Biochemist: The target is the bacterial UPF0102 protein DRG34_06435: MGQDGKQSRRGSKTHLVQGHEGEQLAVRHLKRLGYRIVCRNYRCPLGEIDIIARHRGVLVFVEVKSRRSGAFGSPKWAITPAKQRKLSQVAWHYLQKCDLTETNARFDVVTVSGRKGAPLLEVIENAFESTY

The starting minibinder is: MRRRRGRWRRLVIVVERDPNAEDLEEVVREILALLRDIARRNGGSPELERRLRRLFLEGLAEARRSGSPYIAITAEVPIP

Computed backbone of the complex, before any changes:
Amino acid sequence: MGQDGKQSRRGSKTHLVQGHEGEQLAVRHLKRLGYRIVCRNYRCPLGEIDIIARHRGVLVFVEVKSRRSGAFGSPKWAITPAKQRKLSQVAWHYLQKCDLTETNARFDVVTVSGRKGAPLLEVIENAFESTY
Amino acid sequence: MRRRRGRWRRLVIVVERDPNAEDLEEVVREILALLRDIARRNGGSPELERRLRRLFLEGLAEARRSGSPYIAITAEVPIP
């Protein structure tokens, strides 16, 4: 049982700035905000959800987005309709699998930005409605 | 609760930084710029920007008094 989690990652810092680092920061700060992590990287044939959590009795499906700086572009919370449908399908798969189809659930988006040494997380609760 | 026309959602901003760091003034300027950008992305009102700035500076002052590196800001923003 000591295979994973015991080894420190070493190597290129550029690779660690990708989704792994952003998701780890999101988990840490969501816990501080009172979220309880249920599952990470939930996968089914229809896709993947980054984080599944509970927050004040509500089941929360979380998408983590990383931005490297104040890059010009679309709003951070903007999840395309196609992506919203995909996430909704995966969330529904989870709810059916766990016999939770009657529970309150929502979708949150977490954006990680800022520079090294001063990260800033933006948590957008209820970022979009399910399509299921 | 039900959705309403002109619906609102919670925006939570978390910053973690030692409030006694030597480079605090530079970090504060960077955070204020990020808060301005966040306000633009969440409705774009000057009022939201001023509110986020005020809440952050108040949180920073409290963090300095308590020694906490953790500042959390909560605001309600309109859903586009």

Structural biologist: Every structure and binding outcome here is a prediction from a modelled interface, not a measurement.

Biochemist: Leu11, in the binder's first strand, rests against target Glu122. Should Leu11Ile be avoided?

Structural biologist: No, predicted binding rises sharply, making this the current lead. Ile11 meets target Ile124 instead, and binder Ile31 reaches target Leu120. Branching near the backbone may suit this strand.

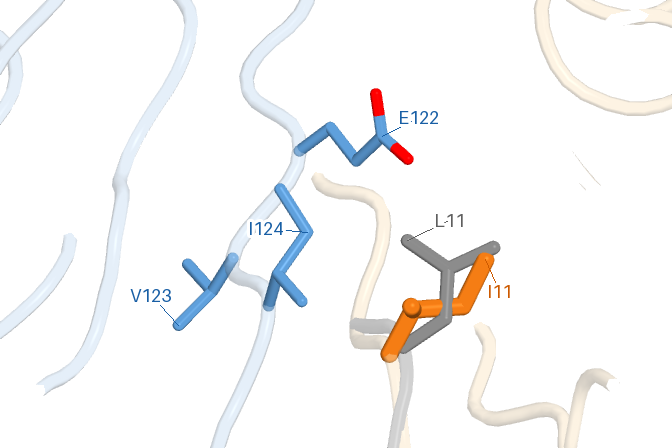
Leu11Ile, with the old side chain gray, the new one orange, and target Glu122, Val123 and Ile124 blue. Dashes in these pictures mark polar contacts in a single prediction; the discussion ignores those that don't recur across predictions.

Biochemist: Binder Glu16 pairs with target Arg28, His29 and the Pro119 backbone; Leu34, in the first helix, touches target Leu120. How does Glu16Ile+Leu34Glu compare with the current lead?

Structural biologist: It is predicted to bind far more weakly. Ile16 holds no lasting contact, Glu34 lies against target Ser69 and Leu120, and the binder shifts. Losing a salt bridge or putting charge beside leucine could each be responsible.

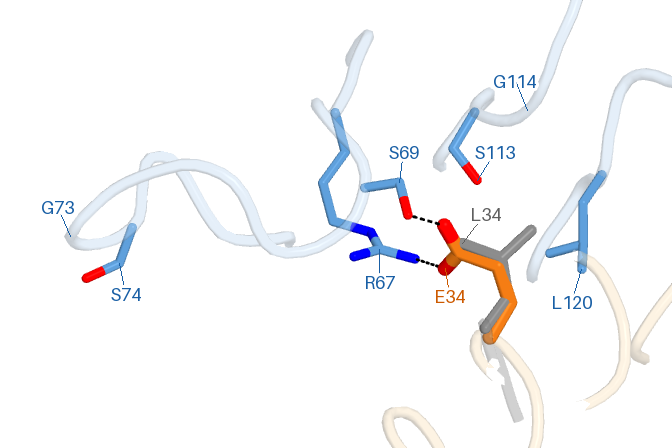
Leu34Glu near target Ser69 and Leu120.

Biochemist: With Leu34Phe alone, at that same Leu120 contact, does the binder become less sticky?

Structural biologist: No, it is about equally sticky in the model, so the lead stands. Phe34 touches target Phe72, Leu120 and Leu121, while binder Ile13 loses Leu120, perhaps an even trade.

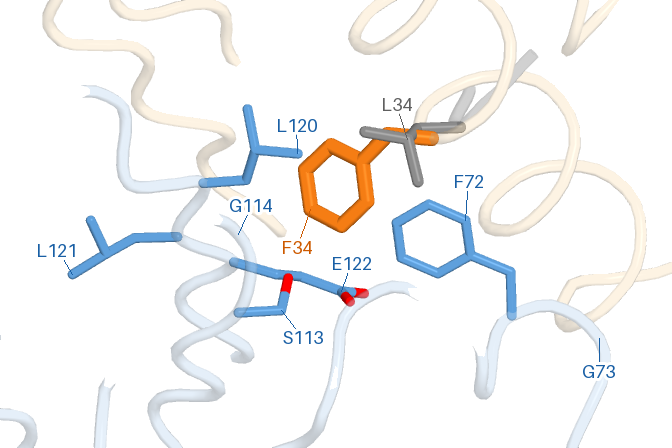
Leu34Phe near target Phe72, Leu120 and Leu121.

Biochemist: Binder Ile11 leans on target Ile124. Does Ile11Val cost us anything?

Structural biologist: Yes, predicted binding falls, and Ile11 stays. Valine touches target Glu122 and Ile124, so the contacts don't explain the loss. Branching alone seems insufficient.

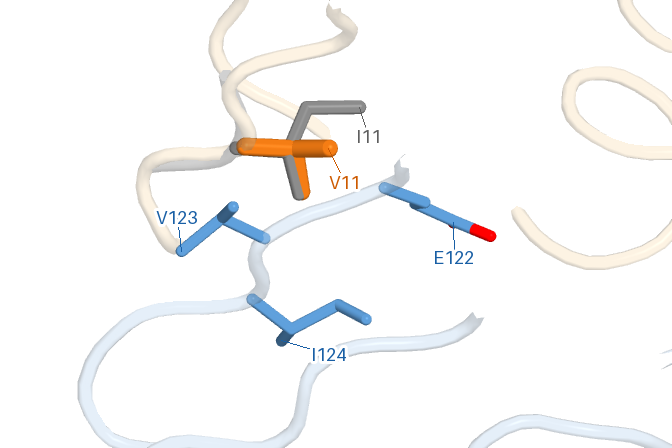
Ile11Val beside target Glu122 and Ile124.

Biochemist: Binder Arg9, in the first strand, lies against target Trp77, Ile124 and Ala127 and hydrogen-bonds to the Asn126 and Ala127 backbone. True or false: Arg9Trp would cost some binding.

Structural biologist: True, the predicted loss is large, with no reliable placement of the binder. Tryptophan probably cannot match arginine's flexible reach and multiple hydrogen-bond donors.

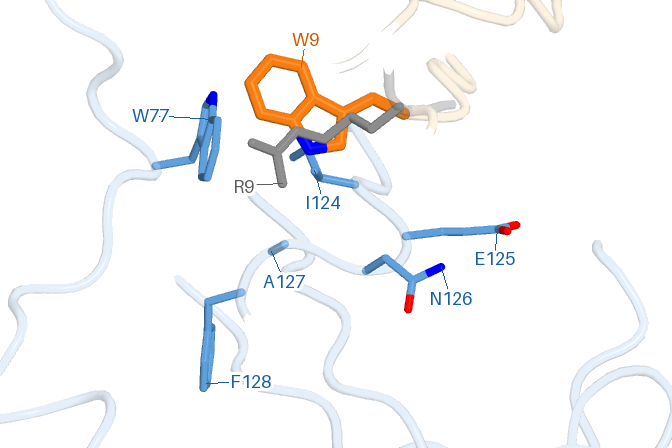
Arg9Trp with target Trp77, Ile124, Asn126 and Ala127.

Biochemist: The binder's helical Glu30 forms a salt bridge with target Arg115, and its second-strand Tyr70 touches target His29 and Arg32. Should Glu30Tyr+Tyr70Ser be avoided?

Structural biologist: Yes, computed binding drops steeply. Tyr30 touches target Gly114 and Arg115 without the charge pairing, Ser70 loses steady contact, and binder Val14 leaves target Leu33. Either change could be to blame.

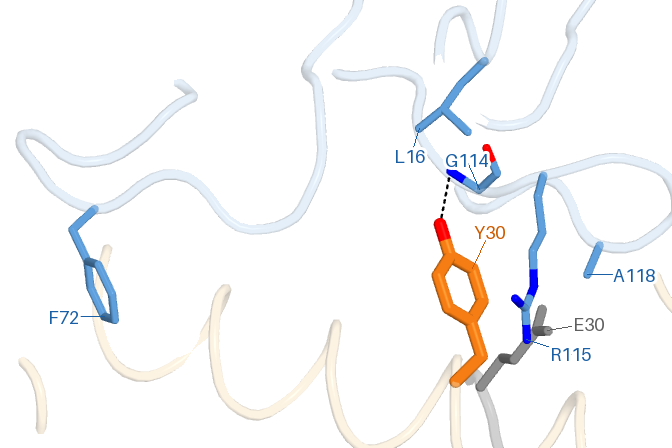
Glu30Tyr near target Gly114 and Arg115.

Biochemist: Binder Arg9 has those backbone hydrogen bonds, while loop residue Asp23 has no steady partner. Describe how Arg9Met+Asp23Glu binds relative to the lead.

Structural biologist: Much more weakly, by prediction, and its placement is uncertain. Methionine's side chain cannot donate those bonds, which would fit the tryptophan result, though Asp23Glu may contribute.

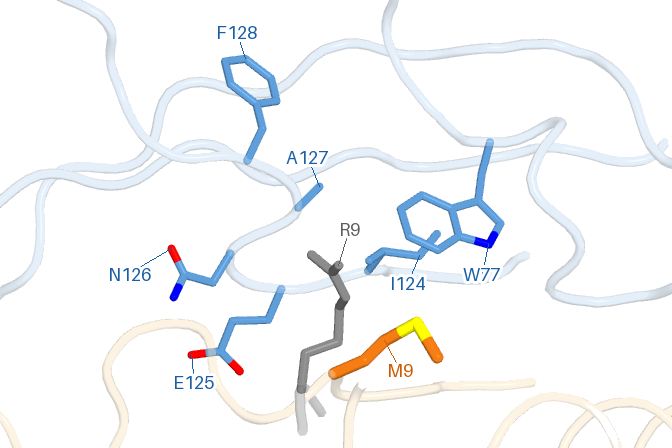
Arg9Met with target Trp77, Ile124, Asn126 and Ala127.

Biochemist: Ile38, on the binder's first helix, touches target Glu122. Does Ile38Phe make it less sticky?

Structural biologist: Yes, far less in the model. Phe38 meets target Gly73, the binder moves, and its Val15 and Leu34 both lose target Leu120. The ring may be too bulky here.

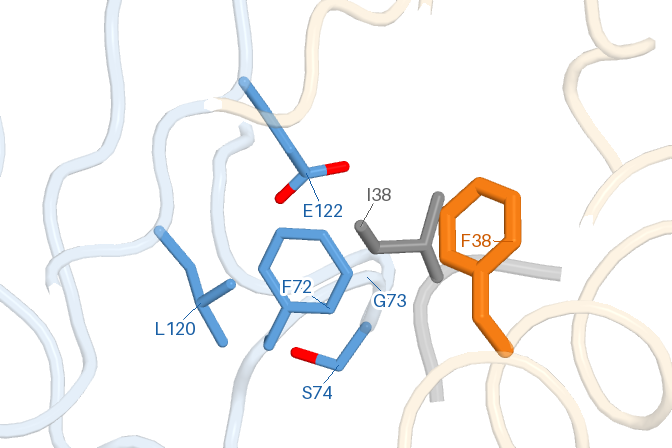
Ile38Phe near target Gly73, Leu120 and Glu122.

Biochemist: Binder Val15, in the first strand, touches target Leu120, and Ile38 touches Glu122. Is there a cost to Val15Leu+Ile38Lys?

Structural biologist: Yes, a large predicted one. Lys38 gains a salt bridge with target Glu122, but Leu15 moves to target Ala118, and binder Arg9, Val14 and Glu16 lose packing contacts. The pair seems to unsettle the strand; I can't separate their effects.

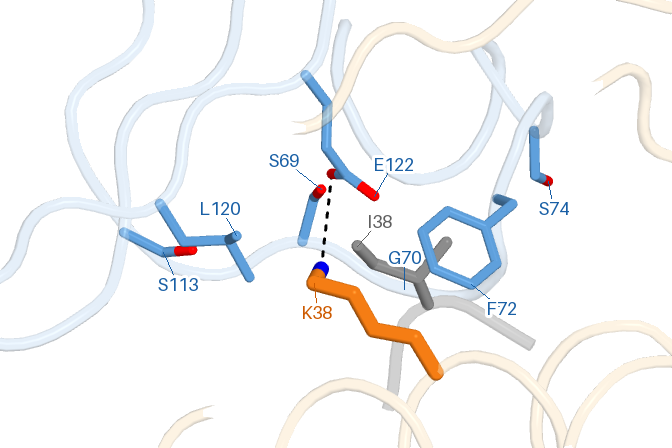
Ile38Lys near target Phe72 and Glu122.

Biochemist: Binder Asp23 lacks a steady partner, and helical Asp37 only grazes target Gly73 and Ser74. True or false: Asp23Lys+Asp37Glu loses binding.

Structural biologist: False, predicted binding is about the same, and the lead is unchanged. Lys23 finds no partner, while the longer Glu37 reaches target Arg67. Solvent exposure may limit that salt bridge's worth.

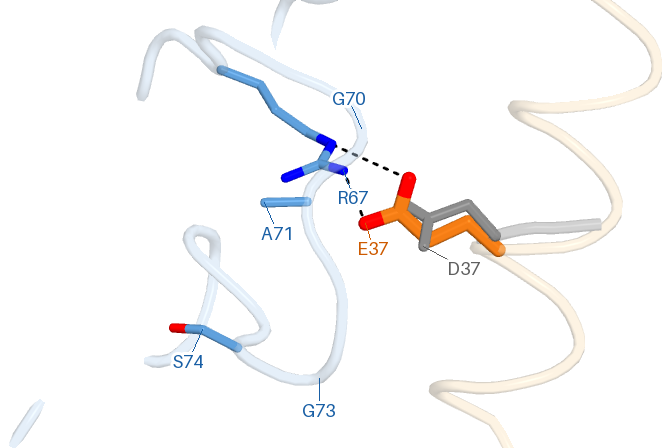
Asp37Glu near target Arg67, Gly73 and Ser74.

Biochemist: Binder Ile11 touches target Ile124; loop residue Arg17 touches target Ala118 and hydrogen-bonds to the Gly117 backbone. Should we avoid Ile11Leu+Arg17Met?

Structural biologist: No, it boosts predicted binding and becomes the current lead. Leu11 returns to target Glu122, and Met17 keeps the Ala118 contact without the hydrogen bond. The contacts don't explain the gain, but removing positive charge near target Arg115 may help.

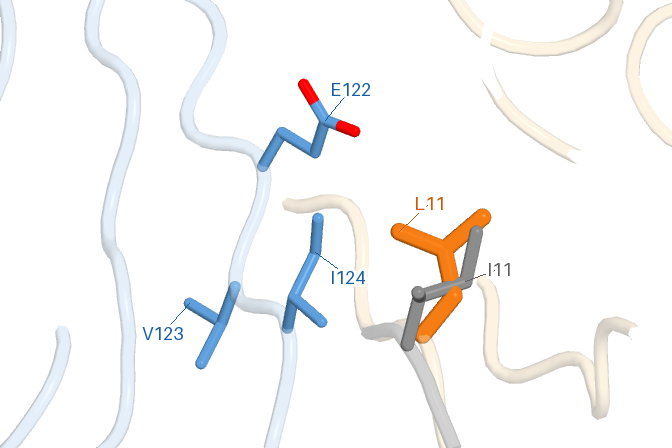
Ile11Leu beside target Glu122 and Ile124.

Biochemist: The binder's helical Arg41 forms a salt bridge with target Glu122 but sits near the like-charged Arg67. How does Arg41Trp compare?

Structural biologist: It is expected to bind more weakly than the lead. Trp41 spreads along the target from Ser74 to Trp77, which apparently doesn't repay the lost salt bridge.

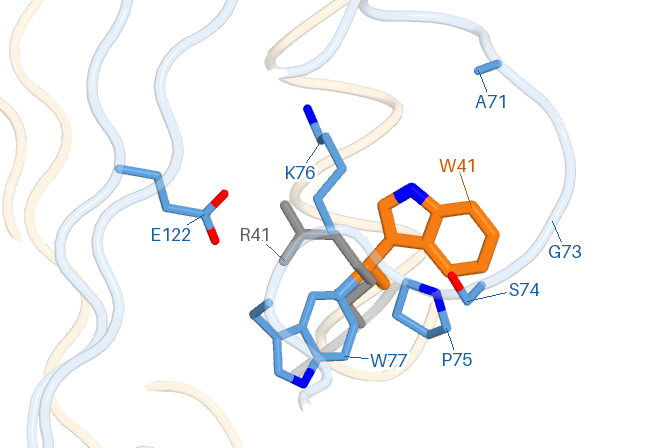
Arg41Trp near target Ser74, Pro75, Lys76 and Trp77.

Biochemist: Asn20, in a binder loop, has no lasting target contact. Is the binder less sticky with Asn20Arg?

Structural biologist: No, the prediction hardly moves, and Asn20 stays. Arginine finds no partner either, presumably facing solvent.

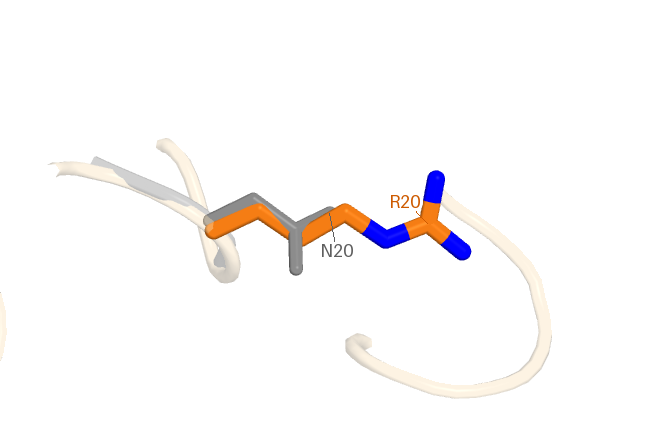
Asn20Arg, with no target residue close enough to draw.

Biochemist: Glu26, on the binder's first helix, forms a salt bridge with target Arg115. Does Glu26Gln cost us binding?

Structural biologist: No, predicted binding holds, though the lead remains. Gln26 only brushes Arg115; binder Glu30 may supply enough negative charge there.

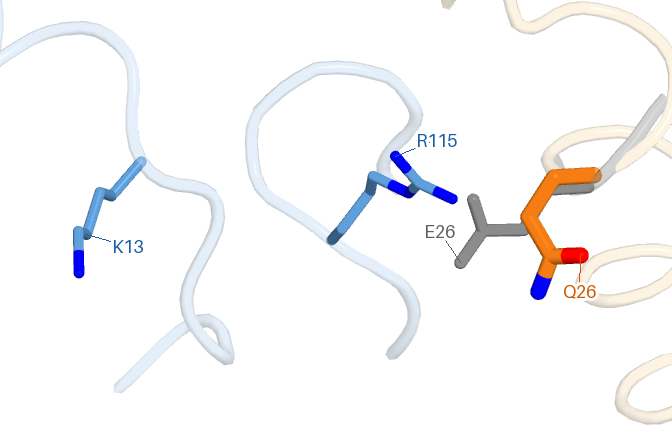
Glu26Gln near target Arg115.

Biochemist: Binder Val12 touches target Leu33 and pairs backbones with Val123; loop residue Asn42 hydrogen-bonds to target Glu122. True or false: Val12Thr+Asn42Tyr sacrifices binding.

Structural biologist: False, modelled binding is retained, without displacing the lead. Threonine, shaped like valine, keeps both contacts. Tyr42 keeps the hydrogen bond and adds target Ile124, perhaps offsetting binder Arg10's lost salt bridge to target Glu125.

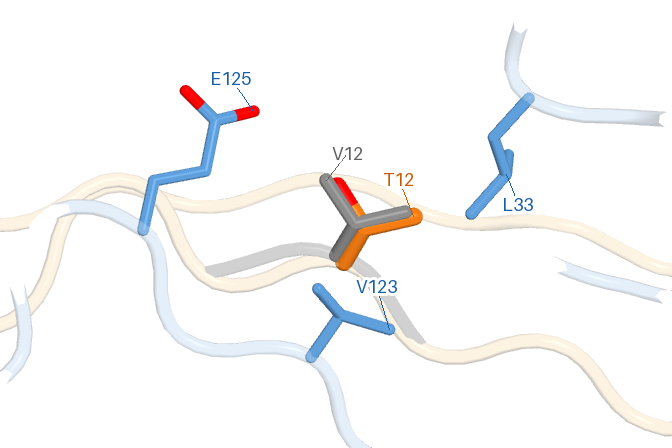
Val12Thr near target Leu33 and Val123.

Biochemist: Back to binder Arg41, paired with target Glu122 and close to Arg67. Should Arg41Gln be avoided?

Structural biologist: Yes, predicted binding drops. Gln41 hydrogen-bonds to target Arg67 and the Lys76 backbone but gives up Glu122. As with tryptophan, that salt bridge seems to outweigh relief from repulsion.

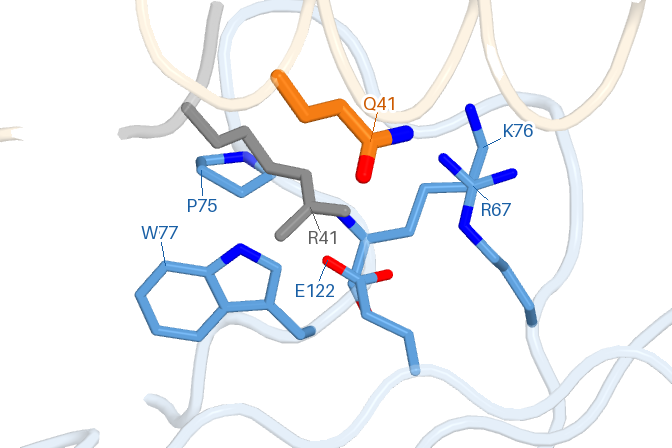
Arg41Gln near target Arg67, Lys76 and Glu122.

Biochemist: Binder Val14 touches target His29 and Leu33 and pairs backbones with Leu121; helical Val27 touches target Arg115. How does Val14Ile+Val27Ile bind?

Structural biologist: Much as the lead does, by prediction, so neither is kept. Both isoleucines preserve those contacts, suggesting room for an extra carbon.

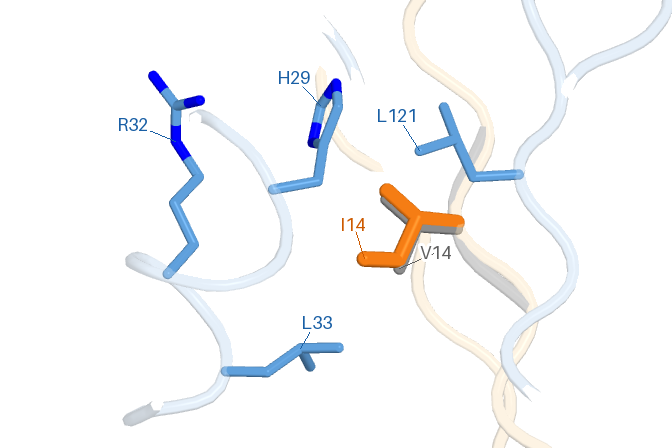
Val14Ile near target His29, Leu33 and Leu121.

Biochemist: Binder Leu34 still rests on target Leu120. Does Leu34Tyr reduce stickiness?

Structural biologist: Yes, predicted binding weakens. Tyr34 keeps Leu120, adds target Ser113 and hydrogen-bonds to the Gly114 backbone, but binder Arg10 loses its salt bridge to target Glu125. Phenylalanine was tolerated in an earlier lead, so the hydroxyl may be the difficulty.

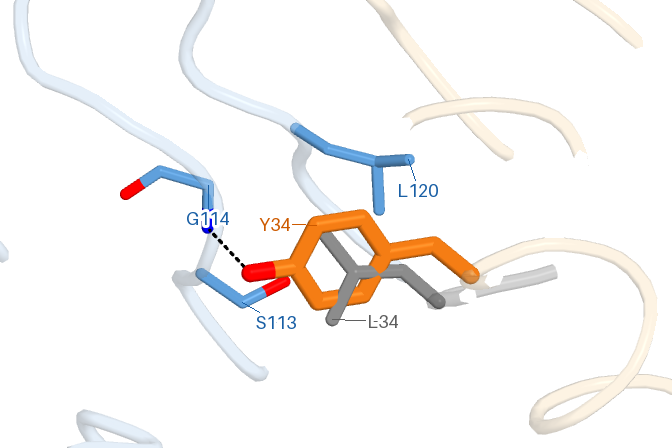
Leu34Tyr near target Ser113, Gly114 and Leu120.

Biochemist: Which design is best overall?

Structural biologist: The lead from Ile11Leu+Arg17Met: MRRRRGRWRRLVIVVEMDPNAEDLEEVVREILALLRDIARRNGGSPELERRLRRLFLEGLAEARRSGSPYIAITAEVPIP

Its interface is confidently modelled, and its predicted binding is far better than at the start. With Leu11 restored, Arg17Met is the only net change and accounts for that difference. Ile11 with Met17 remains untested.

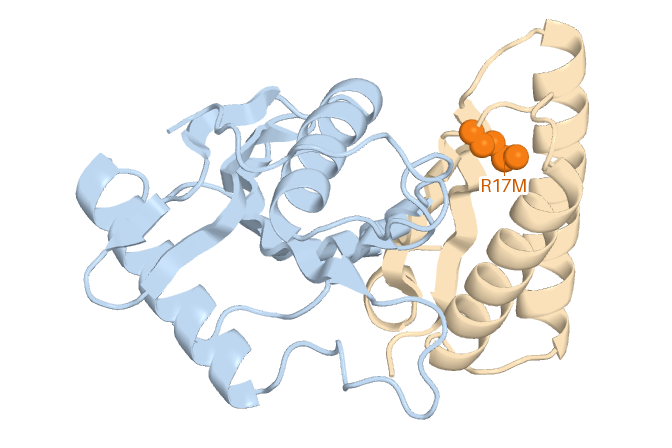
The final complex, target pale blue and binder pale orange, with the changed side chain, Met17, as orange spheres.

Biochemist: What does this target want from a binder?

Structural biologist: The predictions favor a strand paired with the target's backbone from Pro119 to Glu125, through binder positions 10, 12, 14 and 16. Compact branched side chains at 12 and 14 face target Leu33, while nonpolar ones at 13, 15 and 34 cover target Leu120. At 11, isoleucine does better than leucine or valine when Arg17 is present; at 17, methionine does better than arginine.

They also favor binder Arg9 for target backbone hydrogen bonds, Arg41 for target Glu122, and isoleucine at 38. Binder Glu16, Glu30 and Tyr70 look worth keeping for the target's arginines, though each was changed only in a pair. Positions 20 and 26 appear more forgiving.

The models argue against tryptophan at 9, phenylalanine at 38, tyrosine at 34 and uncharged replacements at 41, even where these add contacts.